User: How can a small helical binder cover a greasy patch of methionine, valine and leucine while accommodating the amides and acids around it? The target is a phage tail assembly protein, or one domain of it.

Target sequence: MEQKEIILDTPIQRGETTISSLIVRSPKKAAHLRGLNTMDIVQMNVDTLIKLLPRITDLTEKEVGDMDPADLLKAGVVVVGFLMGSQQEAYLTA

Starting binder: ESVAEEVLEYFEEVAKDPMYSEVARSFTRTLKAASEIMDVTDEIALGFARNFERMLELIEKKRQ

The predicted pose of the binder on its target:
Amino acid sequence: MEQKEIILDTPIQRGETTISSLIVRSPKKAAHLRGLNTMDIVQMNVDTLIKLLPRITDLTEKEVGDMDPADLLKAGVVVVGFLMGSQQEAYLTA
Amino acid sequence: ESVAEEVLEYFEEVAKDPMYSEVARSFTRTLKAASEIMDVTDEIALGFARNFERMLELIEKKRQ
Repeated sequence: MEQKEIILDTPIQRGETTISSLIVRSPKKAAHLRGLNTMDIVQMNVDTLIKLLPRITDLTEKEVGDMDPADLLKAGVVVVGFLMGSQQEAYLTA
Repeated sequence: ESVAEEVLEYFEEVAKDPMYSEVARSFTRTLKAASEIMDVTDEIALGFARNFERMLELIEKKRQ
């Protein structure tokens, strides 16, 4: 399964555990995108990202909603890269 | 000049403020990437601007 790790600028606290990185998985199933507008994802709509990321990461919706906005966008950029496909690999590696 | 170019200039101006610079750069990269693979209409470009401003509101709320 295609996925990418991002490093969080603002680690997430889960009880006594500190989460400092996040695995973002490719939204390969229709269920991952159900009810969501794909253009809203591309445009980095915060409400849409908060609904999507719990489906493709190990974070809960509450944890995603509490993320630092810069980290939320790091995850969003990864998702946009997955949606645009392999033709955008040069953009992602630059 | 197109609306997408105006929106990019707006993001670059806001990026000068350290409080917003990382968010503004993320939006800049994403709009540029979208422009390479699709026709970014005025409506789409304005959508990027609206979502950027919503993100700025979130940053401001977290500072309270």

Model: It has to bury nonpolar surface without stranding polar groups away from water or a partner. All structures and binding effects here are computed, and none has been checked by experiment.

User: What does A33M, in the binder's second helix, do?

Model: It is predicted to boost binding. Ala33 only grazes target Met84, whereas Met33 rests against target Val80, so its longer reach probably covers more nonpolar surface. Binder Arg29 and Thr30 also gain contact with target Val77. This mutant becomes the template, the design on which further mutations are made.

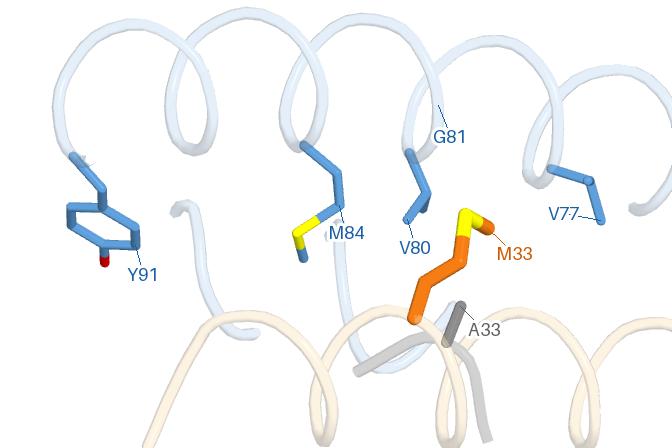
A33M near target Val80 and Met84, with the old side chain gray, the new one orange and target residues blue. Here and below, any dashes link polar atoms that lie close in one sampled model; a bond that most other predictions lack is treated as absent in the text.

User: And F27I/M33Q, both in that helix?

Model: The pair is predicted to diminish binding sharply. In the template, Phe27 lies against target Met44 and Leu73, and Met33 against target Val80. The mutant cannot be placed reliably, so its contacts offer no explanation, and the template stays.

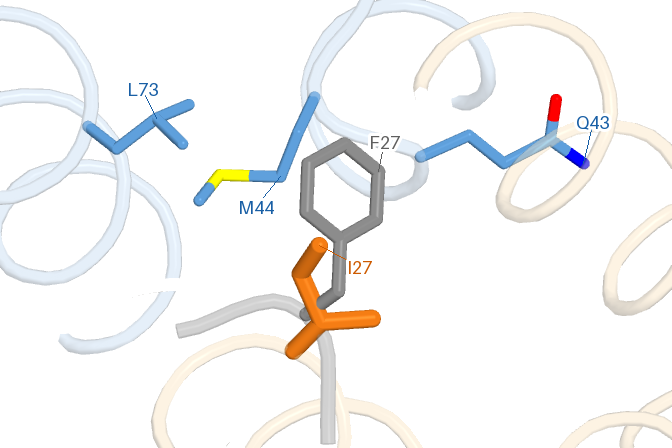
F27I, with the mutant overlaid on the template's pose, near target Gln43, Met44 and Leu73.

User: What about M33Q/I37R?

Model: This is predicted to diminish binding. Gln33 only skims target Val80, Gly81 and Met84. Arg37 hydrogen-bonds to the backbone of target Met84 but loses Ile37's contacts with target Gln87, Gln88 and Tyr91. Polar side chains may cover this patch poorly, though neither mutation is isolated.

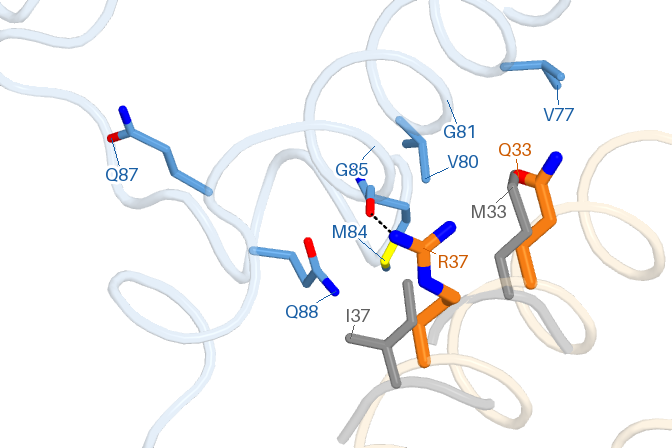
M33Q/I37R near target Val80, Gly81, Met84 and Gln88.

User: How does R29I/A49L fare?

Model: It is predicted to boost binding and becomes the template. The contacts don't explain why: Ile29 touches target Val77 less than Arg29 does, and position 49, in the binder's third helix, has no steady target partner before or after.

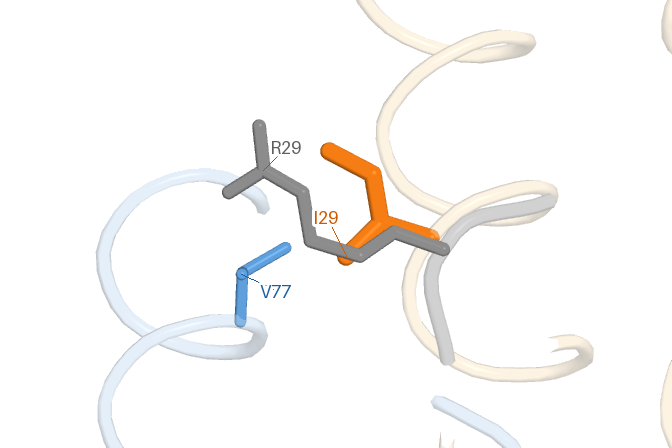
R29I beside target Val77.

User: What happens with E22I/I44L?

Model: Binding is predicted to diminish. Ile22, in the second helix, keeps contact with target Ala70 and removes a negative charge near target Asp9. In the third helix, Leu44 leans on target Gln43 but loses Ile44's backbone hydrogen bond to it and the contact with target Met39. Those losses may outweigh any charge relief.

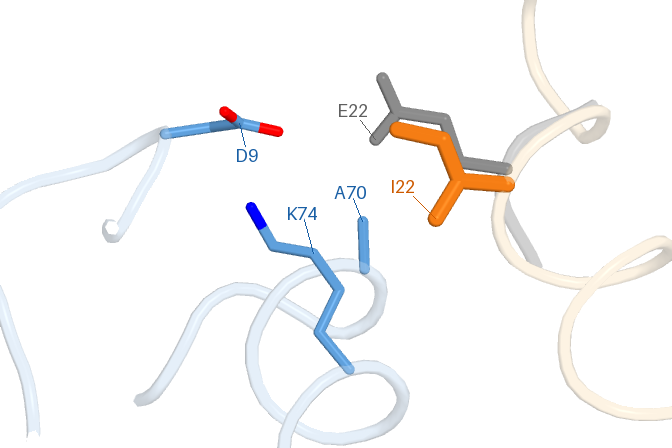
E22I near target Asp9, Ala70 and Lys74.

User: And F27I alone?

Model: It is predicted to diminish binding greatly. Ile27 still meets target Leu73 but no longer reaches target Met44, and binder Thr30 loses target Val77. The aromatic ring seems to span a gap that a shorter, branched side chain cannot.

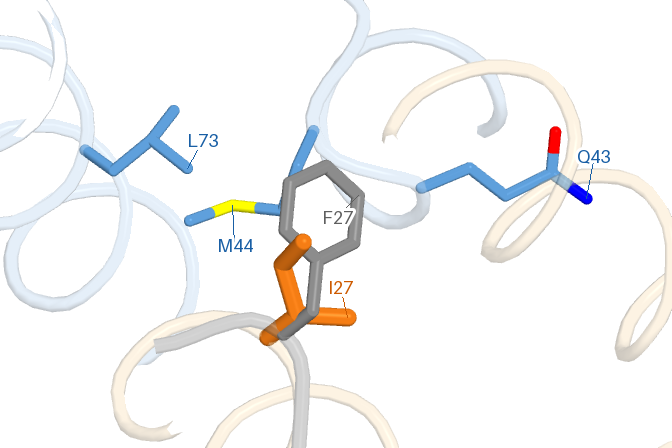
F27I near target Gln43, Met44 and Leu73.

User: What does E22A do?

Model: Predicted binding is about unchanged, so the template keeps Glu22. Alanine removes the like charge near target Asp9 but gives up most contact with target Ala70. The effects may cancel, or both may be small.

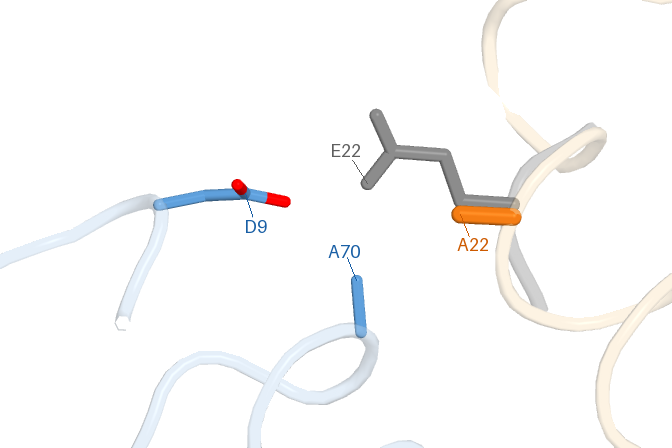
E22A near target Asp9 and Ala70.

User: What about T30V/I59L?

Model: Together they are predicted to boost binding, and both enter the template. Val30 keeps threonine's contacts with target Met44, Val77 and Val80, replacing a hydroxyl with a methyl that plausibly suits these greasy neighbors. Leu59, in the third helix, sits on target Pro69 as isoleucine does, and binder Arg63 gains a salt bridge to target Asp68. The credit cannot be divided between the mutations.

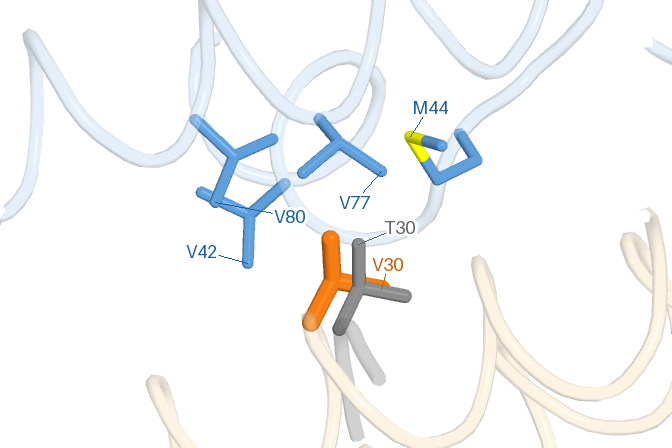
T30V among target Val42, Met44, Val77 and Val80.

User: And E53N, in the third helix?

Model: It leaves predicted binding much the same and is not kept. Neither side chain makes steady contact with the target, which fits that indifference.

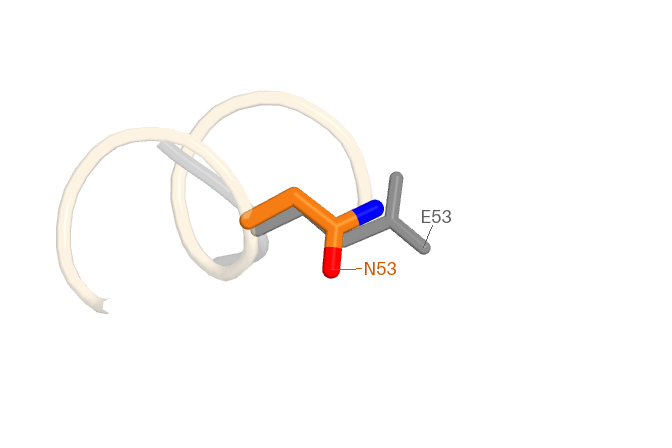
E53N, with no target residue close enough to draw.

User: How does M33F/L59Y fare?

Model: This mutant is predicted to diminish binding severely. Phe33 meets target Met84 in place of Met33's partners, target Val80, Gly81 and Tyr91. Tyr59 keeps target Pro69 and adds target Ala70. A rigid ring may fit worse than flexible methionine, but either mutation could be responsible.

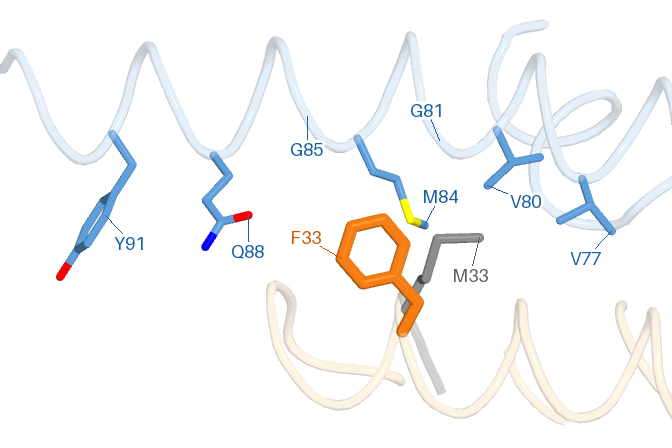
M33F near target Val80, Gly81, Met84 and Tyr91.

User: What about L58A/K62M, toward the binder's C-terminus?

Model: Binding is predicted to diminish steeply. Ala58 loses leucine's contact with target Val46 and only brushes target Pro69. Met62 lies along target Met67, Asp68 and Pro69, but lacks lysine's hydrogen bond to the backbone of target Asp66. Either loss could matter.

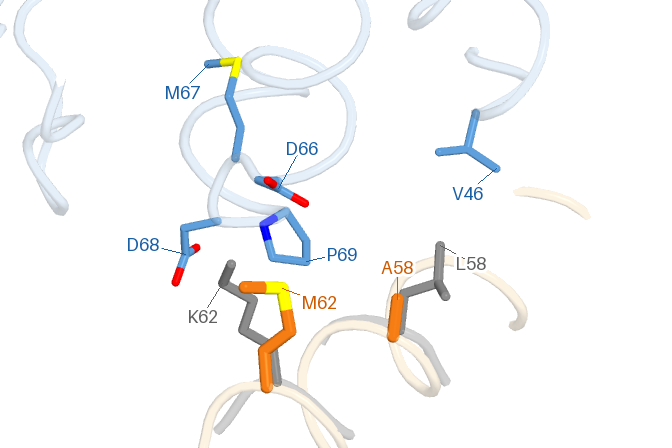
L58A/K62M near target Val46, Asp66 and Pro69.

User: And N51V/L58F?

Model: The pair is predicted to diminish binding greatly, and the binder sits differently. The template's Asn51 nestles against target Gln43, Met44 and Asn45, hydrogen-bonding to the last. Val51 instead meets target Met84, Leu92 and Thr93, while Phe58 leaves target Val46 and finds no steady partner. Asparagine may help fix the orientation, though the bulkier residue 58 could also cause the shift.

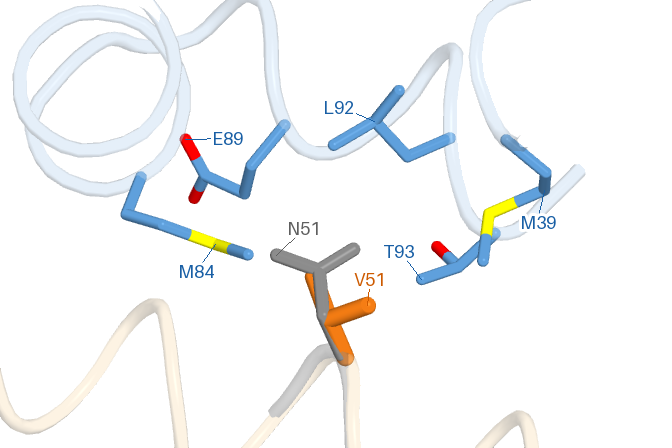
N51V, with the template overlaid on the new pose, near target Met84, Leu92 and Thr93.

User: What does K62Y do?

Model: Predicted binding holds roughly level, and Lys62 stays. Tyrosine loses the hydrogen bond to target Asp66, keeps target Asp68 and Pro69, and adds target Thr10 and Met67. That bond therefore looks dispensable, at least when broader contact replaces it.

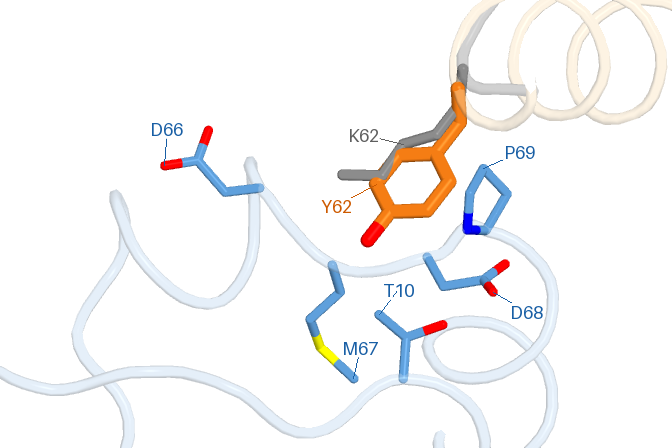
K62Y near target Thr10, Asp66, Met67, Asp68 and Pro69.

User: What happens with R54E/M55A?

Model: Little change in binding is predicted, so the template stands. Binder residue 54 goes from grazing target Val46 to grazing target Asn45. Ala55 surrenders most of methionine's contact with target Val46, Pro69 and Leu73. Gains elsewhere, including a hydrogen bond from binder Asn51 to the backbone of target Gln43, may compensate, but the contacts don't settle it.

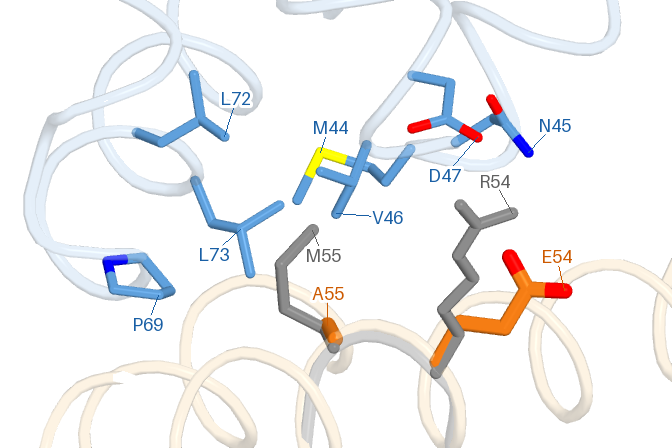
R54E/M55A near target Asn45, Val46, Pro69 and Leu73.

User: And G47F, in the third helix?

Model: It is predicted to diminish binding sharply. Gly47 scarcely meets target Gln43, whereas Phe47 presses against it, and binder Ile44 loses its backbone hydrogen bond to that residue. The ring probably crowds a place where the helix needs to approach closely.

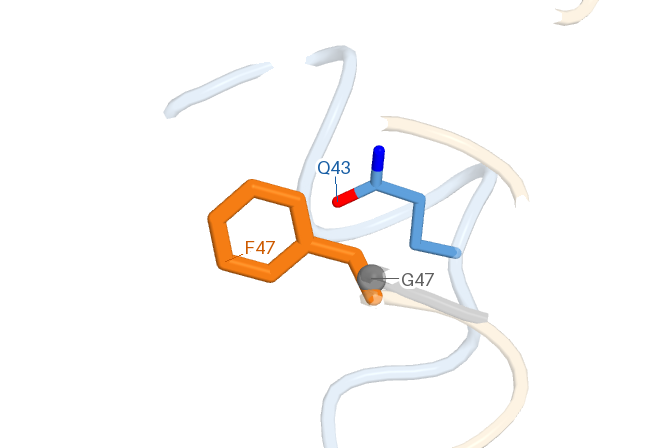
G47F beside target Gln43.

User: What about E22K?

Model: Predicted binding hardly moves, and the mutation is not kept. Lys22 retains contact with target Ala70 and turns the repulsion with target Asp9 into a salt bridge. Together with E22A, this suggests that charge here matters little, perhaps because water screens it.

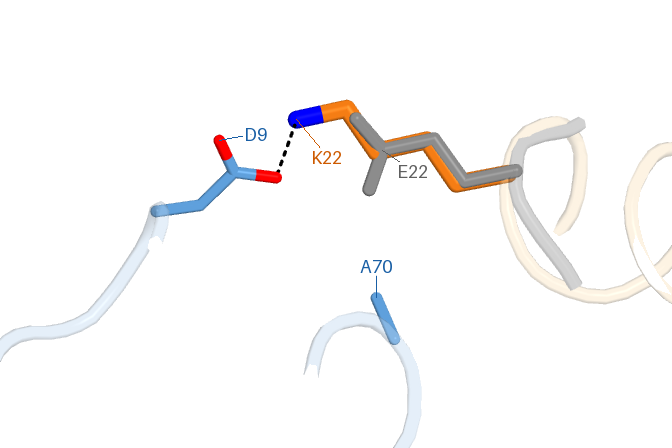
E22K near target Asp9 and Ala70.

User: Which design comes out best?

Model: The template carrying R29I/T30V/A33M/A49L/I59L, which is predicted to bind far better than the start, with a confidently modeled interface.

Final sequence: ESVAEEVLEYFEEVAKDPMYSEVARSFTIVLKMASEIMDVTDEIALGFLRNFERMLELLEKKRQ

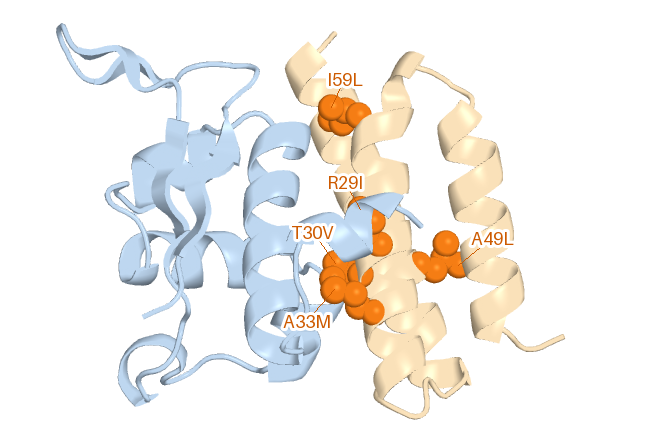
The final complex, with the target pale blue, the binder pale orange and side chains that differ from the start as orange spheres.

User: So what does this target want from a binder?

Model: The predictions favor a nonpolar face on the second helix: an aromatic ring at 27 spanning target Met44 and Leu73, flexible methionine at 33 over target Val80 and, on evidence from paired mutations, valine at 30 and isoleucine at 37.

On the third helix they favor tiny glycine at 47, leaving room for binder Ile44's backbone hydrogen bond to target Gln43. Less certainly, they favor asparagine at 51 bonding to target Asn45, and leucines at 58 and 59 against target Val46 and Pro69.

Binder positions 22, 53, 54, 55 and 62 tolerate some change. The predictions argue against shortening residue 27 or adding bulk at 47, and suggest caution with polar or aromatic replacements at 33.